Designing a nanobody against a RelE/ParE family toxin

How does a protein grip a patch of greasy side chains that is bordered by charges? It has to cover the hydrocarbon without stranding polar groups that were content in water. That is the problem posed by this largely helical site on a type II toxin-antitoxin system RelE/ParE family toxin from Campylobacterales. Every structure and every change in binding we discuss is a computed prediction, with no measurement to confirm it.

The target sequence: MTDYVLEFHPSALKELKKLDNQIQNFVIISIEIFINSYSVEYENEMVKSSKIKKLKGKWQGFFRLRLRNYRVIYEKIDNKLVIHIVRIAHRKEVY

The starting nanobody: QVQLQESGGGLVQPGGSLRLSCAASGSISSIISMGWYRQVPGKERELVATITIYDITTFADSARGRFTISRGNAKNTVYLQMNNLKPEDTAVYYCWSLVRGPGPTKTWGQGTQVTVSS

The predicted pose of the binder on its target:
Amino acid sequence: MTDYVLEFHPSALKELKKLDNQIQNFVIISIEIFINSYSVEYENEMVKSSKIKKLKGKWQGFFRLRLRNYRVIYEKIDNKLVIHIVRIAHRKEVY
Amino acid sequence: QVQLQESGGGLVQPGGSLRLSCAASGSISSIISMGWYRQVPGKERELVATITIYDITTFADSARGRFTISRGNAKNTVYLQMNNLKPEDTAVYYCWSLVRGPGPTKTWGQGTQVTVSS
């Protein structure tokens, strides 16, 4: 079991804080579950079930995690064991 | 502290079914995810299925379509319904929980043996 550390980009924190309190709690707790359940195998299973999408083009190397109507964009910094969250957005604010 | 106790393991023929239960006790209001991992001797534990307090489920590919996971009404029990069992499903099945707190903690049960053999 591999322990990744969670880091937020300042812009993602701003996006998170703009959400209504109930949605903030949902997103925060869901990210906590994600990071503490994280493994390459866990991520692969979520990709297979379309809960995570590997992004392309200008977002090459990033992933999009689906949390109901919200999307979390993250990258992995594997040599530091870090999951770096760079965006939190409503699905209508497309990437 | 959270303690986990599995039950429901046993010997079953190929194609059969078993239902595993995991009862959580202690500081259960802080549990945010529960689930099942399994381990074959000499191999690492592998994901089987998890369920969150928001009822969002995740399954390993080997379990998808054959297994279902659910939580009890009191939300301190999780069930794994295993159908169409195969010899490859033989393993010790461990309940797992994620407890929210200043430092989130991962808790494991003692395990229950599932043996699928003709």

We number each chain sequentially, without an antibody numbering scheme. At the outset, the binder's CDR1 and CDR2 loops lie against target Phe26, Ile29 and Ile33. CDR3 reaches Ile33, Glu32, Asn36 and Asp3, while the framework meets Glu45 and Lys48. All substitutions are in the binder, and each mutant is compared with the parent sequence, meaning the best design so far.

1. We begin with p.Ile32Val/p.Thr52Glu/p.Trp96Phe, which is predicted to improve binding and becomes the parent sequence. In CDR1, the smaller Val32 still touches target Ile29 and Ile33, and in CDR2, Glu52 meets Ile33 as threonine did. In CDR3, Trp96 only grazed target Met1, Asn36 and Ser37, and Phe96 makes no lasting contact. Elsewhere, binder Thr58 trades its contact with target Tyr42 for a hydrogen bond to Lys51. Target Glu45 gains binder Leu47 and Ala60 as neighbours, losing both a salt bridge with Arg64 and an unfavorable closeness to Asp61. This resettling may explain the gain, but we cannot credit any one substitution.

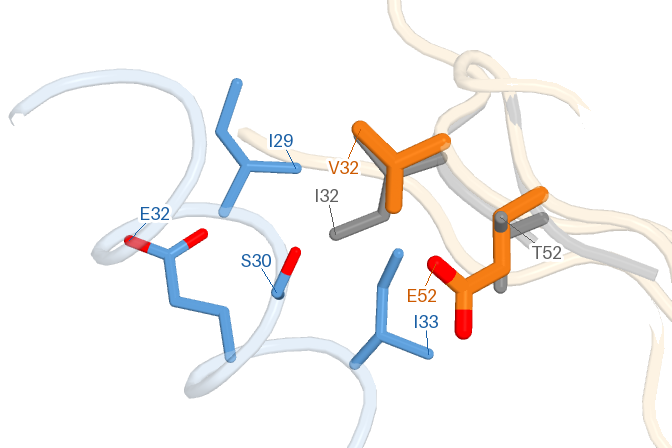
The p.Ile32Val and p.Thr52Glu substitutions near target Ile29 and Ile33, with old side chains gray, new ones orange and target residues blue. In every panel, a dashed line is a polar contact in that particular model; the text follows the consensus of the predictions, so the two can differ.

2. Next, p.Thr58Ala in CDR2 is predicted to impair binding severely. Threonine hydrogen-bonds to target Lys51, and alanine has no hydroxyl to offer. The mutant cannot be placed reliably on the target, which suggests that this bond helps anchor the loop.

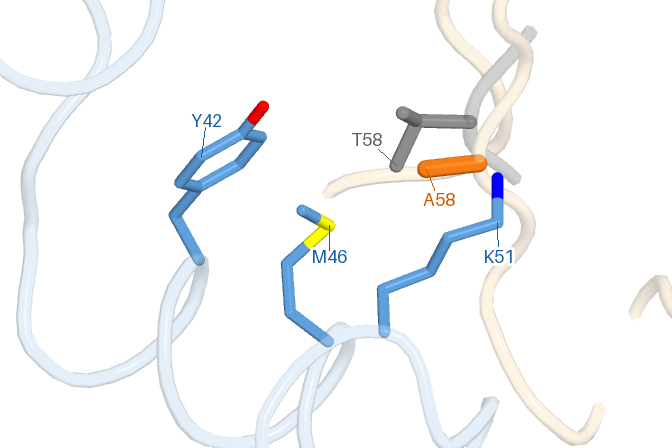
The p.Thr58Ala substitution beside target Tyr42, Met46 and Lys51.

3. With p.Tyr54Trp/p.Thr57Glu/p.Lys106Phe, binding is predicted to be greatly impaired. In the parent sequence, CDR2's Tyr54 rests on target Phe26 and Ile29, and the backbones of Tyr54 and Thr57 hydrogen-bond to target Arg68 and Lys51, respectively. CDR3's Lys106 touches target Met1 and bonds to the backbone of Asn36, which a phenylalanine side chain cannot do. No dependable complex emerges, and any of the three could be responsible.

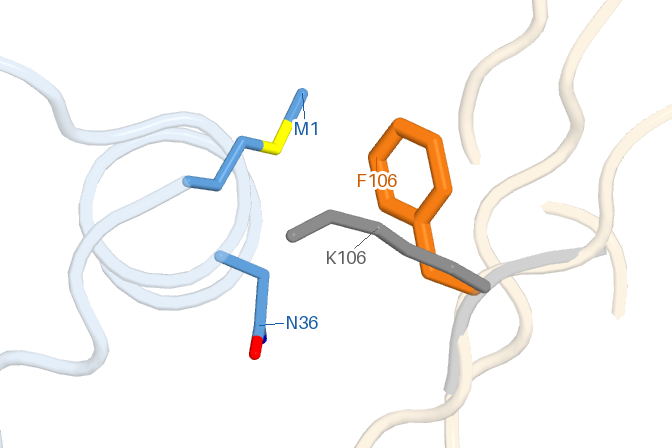
The p.Lys106Phe substitution, overlaid on the parent's pose, near target Met1 and Asn36.

4. The substitution p.Val32Phe is predicted to impair binding sharply. Valine sits against target Ile29 and Ile33, as isoleucine did before it. Phenylalanine is hydrophobic too, yet leaves the binding mode unresolved, so its broad, rigid ring is probably too bulky here.

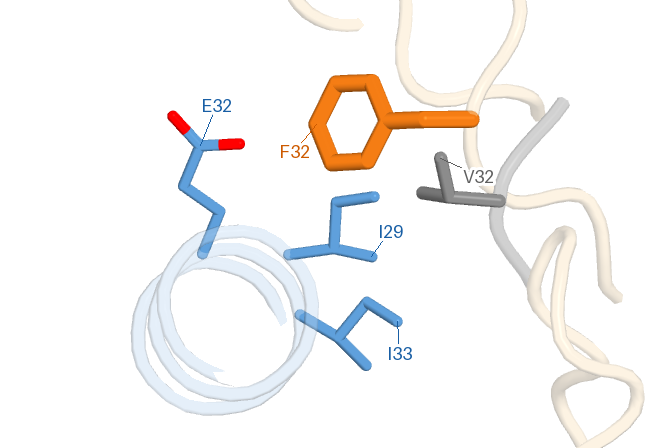
The p.Val32Phe substitution beside target Ile29, Glu32 and Ile33.

5. In CDR3, p.Leu98Gln is predicted to impair binding heavily. Glutamine keeps leucine's contacts with target Ile33 and Asn36, and even adds a hydrogen bond to the backbone of Glu32. However, binder Tyr37, Ala60 and Thr105 lose touch with target Met1, Glu45 and Asn36, respectively. The new bond may not repay the cost of taking an amide out of water and setting it against isoleucine.

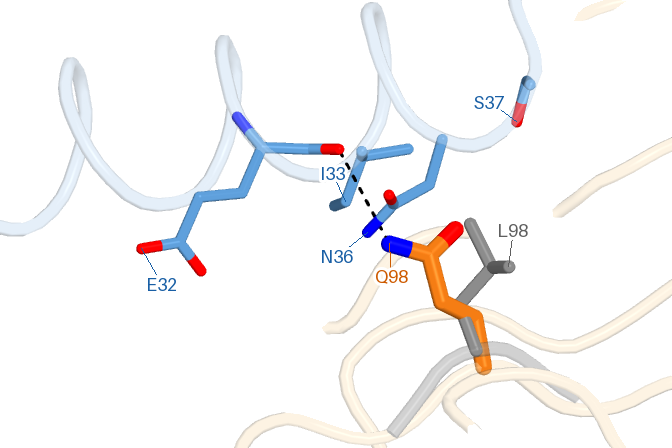
The p.Leu98Gln substitution among target Glu32, Ile33, Asn36 and Ser37.

6. For p.Tyr54Ala, the prediction is much impaired binding. A methyl group replaces the ring that covered target Phe26 and Ile29, and no trustworthy arrangement of the two proteins is found. Lost hydrophobic surface plausibly contributes, although alanine could in principle keep the backbone bond to target Arg68.

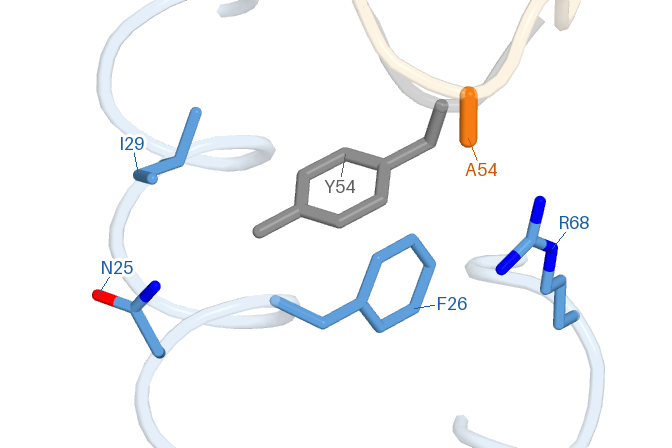
The p.Tyr54Ala substitution, overlaid on the parent's pose, near target Phe26, Ile29 and Arg68.

7. The combination p.Phe59Lys/p.Leu98Arg/p.Thr105Val is predicted to impair binding substantially. In the parent sequence, CDR2's Phe59 only brushes target Glu45, Leu98 lies on Ile33 and Asn36, and CDR3's Thr105 touches Asn36. A charge next to target Ile33 could be costly, but the mutant's placement is uncertain and the three effects are inseparable.

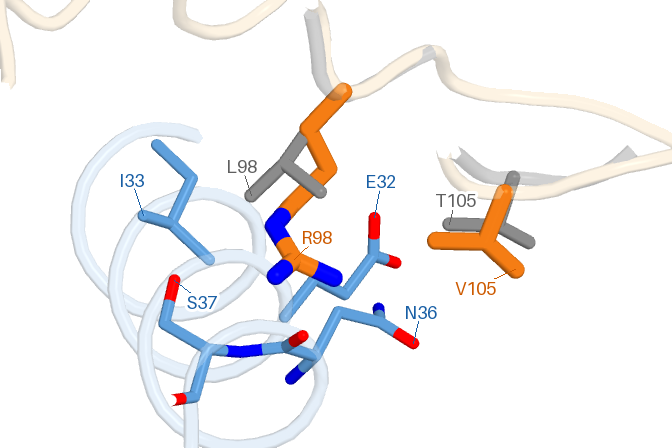
The p.Leu98Arg and p.Thr105Val substitutions, overlaid on the parent's pose, near target Ile33 and Asn36.

8. Mutant p.Tyr54Pro/p.Ile56Val/p.Arg100Val is predicted to impair binding markedly, and yields no credible complex. Proline removes the ring at 54 and constrains the backbone that bonds to target Arg68. Valine shortens CDR2's Ile56, which touched target Phe26. In CDR3, Val100 cannot replace arginine's salt bridge to target Glu32. Each is a possible cause.

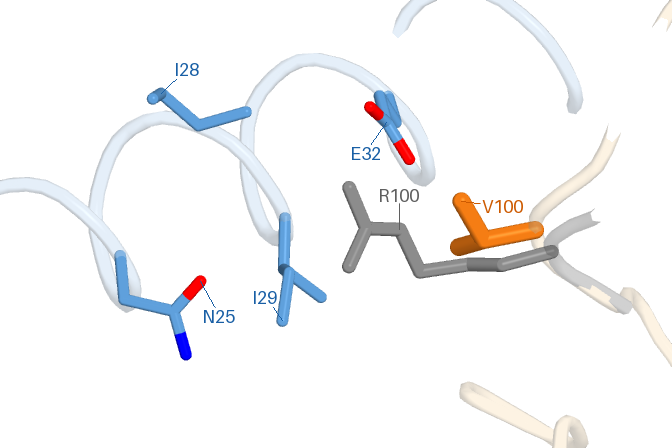
The p.Arg100Val substitution, overlaid on the parent's pose, near target Ile29 and Glu32.

9. Now p.Leu98Ile, which is predicted to improve binding and is carried forward in the new parent sequence. Isoleucine touches the same target residues, Ile33 and Asn36, while binder Tyr37 loses its contact with target Met1. These contacts do not explain the gain. Perhaps branching nearer the backbone gives a better fit while keeping the position nonpolar.

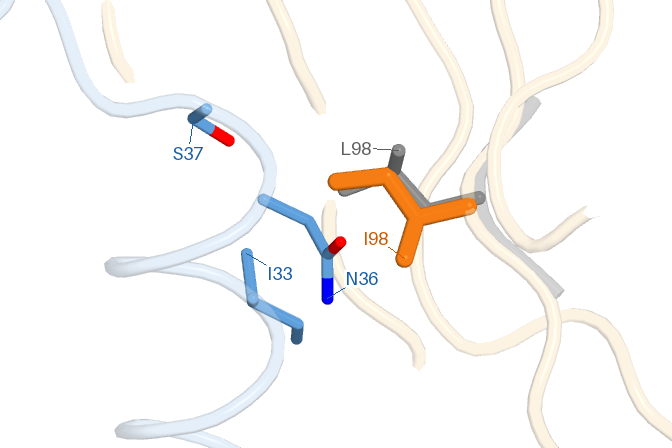
The p.Leu98Ile substitution beside target Ile33, Asn36 and Ser37.

10. A large impairment of binding is predicted for p.Tyr54Trp/p.Arg100Pro/p.Thr105Asn. It enlarges the ring that faces target Phe26 and Ile29, removes the charge paired with Glu32, and replaces the threonine that now hydrogen-bonds to Asn36. With no settled complex and no test of these substitutions alone, we cannot apportion the loss.

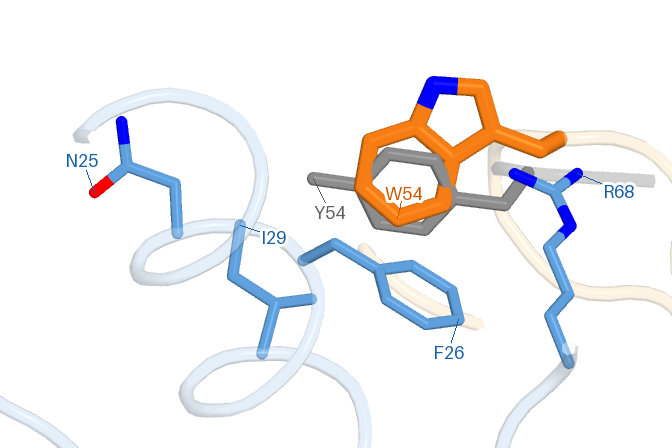
The p.Tyr54Trp substitution, overlaid on the parent's pose, near target Phe26, Ile29 and Arg68.

11. Taken together, p.Tyr54Glu/p.Thr58Ala/p.Phe59Leu are predicted to impair binding severely, leaving the nanobody's position in doubt. Glutamate brings charge to a position that faced target Phe26 and Ile29, and leucine replaces a ring that only skimmed Glu45. Alanine removes the hydroxyl bonded to target Lys51, a change that was very damaging alone and might suffice here.

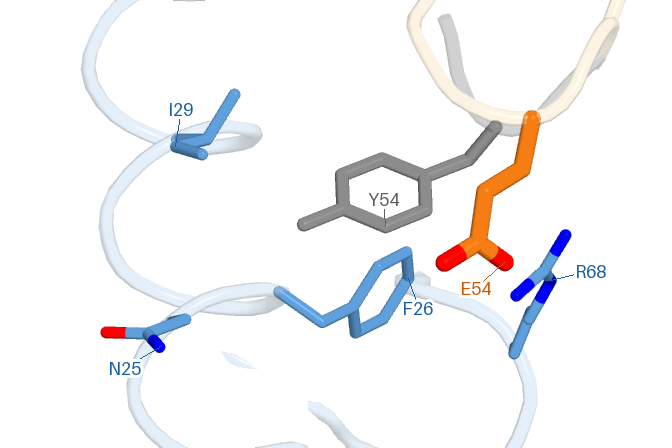
The p.Tyr54Glu substitution, overlaid on the parent's pose, near target Phe26, Ile29 and Arg68.

12. The exchange p.Arg100Lys is predicted to impair binding greatly. Arginine leans on target Ile29 and forms a salt bridge with Glu32. Lysine retains the charge but gives no convincing complex, so arginine's longer reach and flat guanidinium group probably matter.

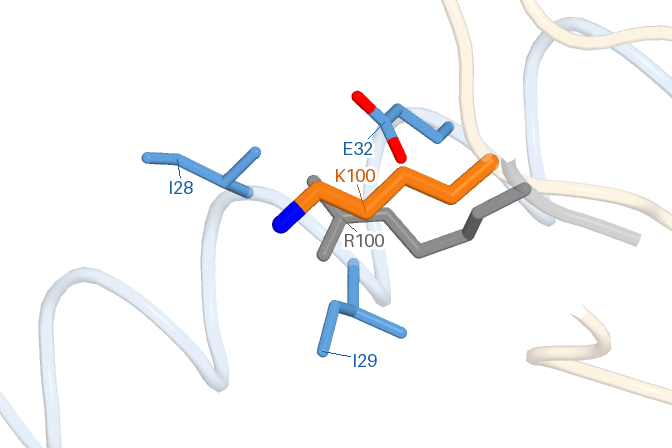
The p.Arg100Lys substitution beside target Ile28, Ile29 and Glu32.

13. Binding is predicted to be strongly impaired by p.Glu52Asn, for which no reliable orientation is found. Glutamate touches target Ile33 without forming a salt bridge to the target, and threonine made the same contact in the starting design. The contacts leave asparagine's effect unexplained.

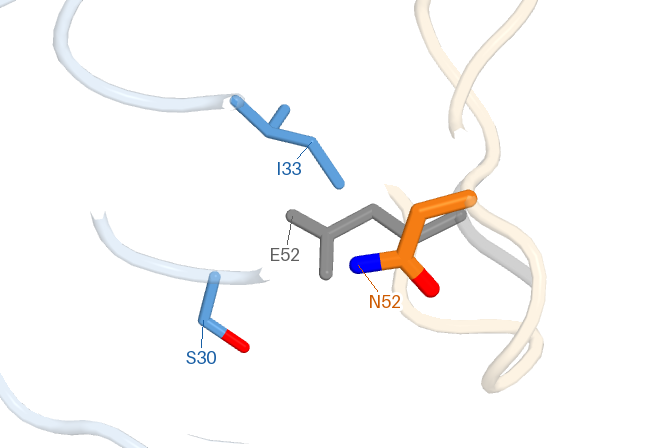
The p.Glu52Asn substitution near target Ser30 and Ile33.

14. In CDR1, p.Ser33Tyr is predicted to impair binding drastically. The binder's small serine lies directly against target Ile33. With tyrosine the chains find no well-defined fit, most likely because there is too little room for a ring.

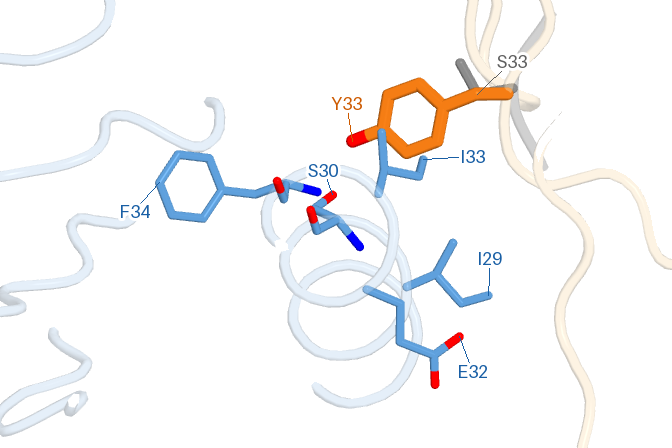
The p.Ser33Tyr substitution, overlaid on the parent's pose, near target Ile29, Ser30, Ile33 and Phe34.

15. The substitution p.Tyr54Ser is predicted to impair binding. Serine keeps the contact with target Phe26 and the backbone bond to Arg68, but both it and neighbouring binder Ile53 lose touch with target Ile29. This suggests that the ring helps by spanning Phe26 and Ile29. Why serine costs less than alanine did in an earlier parent sequence is unclear.

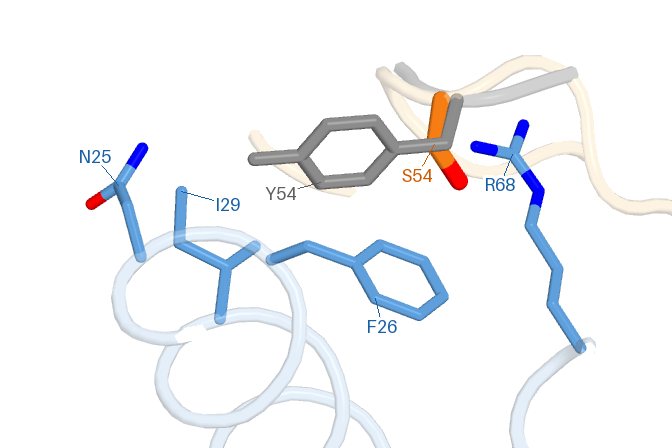
The p.Tyr54Ser substitution beside target Phe26, Ile29 and Arg68.

16. For p.Tyr54Ser/p.Ile98Leu/p.Lys106Arg, we see a prediction of badly impaired binding, with no dependable complex. Serine again removes the ring, and leucine reverses the favorable substitution next to target Ile33 and Asn36. Arginine replaces a lysine that now touches target Asn36 and forms a salt bridge with Asp3. The first two could account for the loss, so arginine's own effect is unknown.

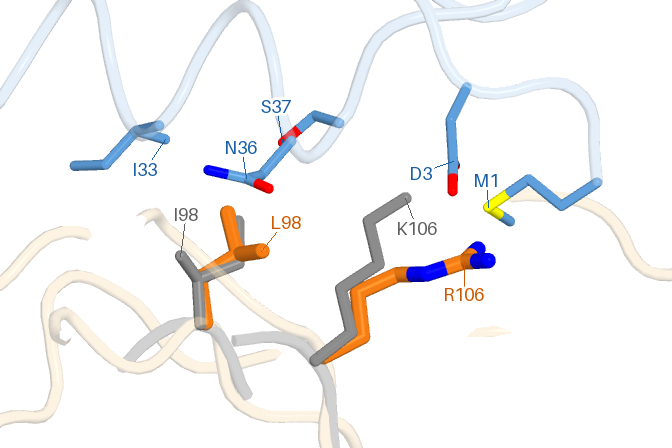
The p.Ile98Leu and p.Lys106Arg substitutions, overlaid on the parent's pose, near target Asp3, Ile33 and Asn36.

The best design is therefore mutant 9, carrying p.Ile32Val/p.Thr52Glu/p.Trp96Phe/p.Leu98Ile. It is predicted to bind far better than the starting nanobody, although its modelled interface is only moderately certain.

Its sequence: QVQLQESGGGLVQPGGSLRLSCAASGSISSIVSMGWYRQVPGKERELVATIEIYDITTFADSARGRFTISRGNAKNTVYLQMNNLKPEDTAVYYCFSIVRGPGPTKTWGQGTQVTVSS

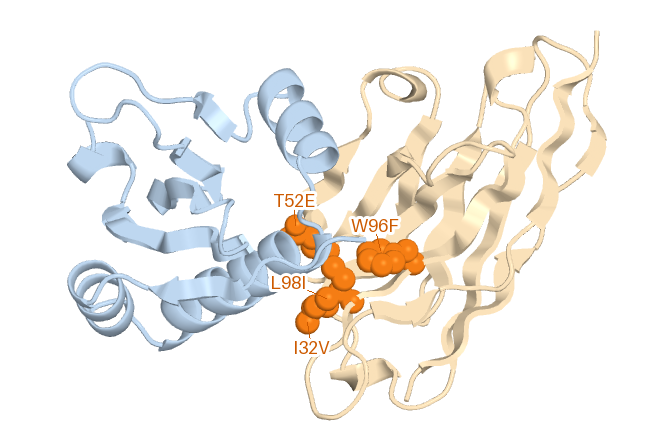
The final complex, with the target pale blue, the binder pale orange and the side chains that differ from the start as orange spheres.

So what does this target want? The predictions favor a close fit over its Phe26, Ile29 and Ile33. On the binder, that means a compact aliphatic residue at 32, a small one at 33, tyrosine at 54, and isoleucine ahead of leucine at 98. Glutamate is preferred to asparagine at 52, for reasons the contacts do not reveal.

Around that patch, the predictions favor specific polar partners: binder Thr58 for target Lys51, and binder Arg100 for target Glu32. The final model also pairs the CDR2 backbone with target Arg68 and Lys51, binder Thr105 with target Asn36, and binder Lys106 with target Asp3, though no mutant isolates those contributions. The changes they warn against are aromatic bulk at 32 or 33, a shrunken side chain at 54, a polar amide at 98, loss of the hydroxyl at 58, and lysine in place of arginine at 100.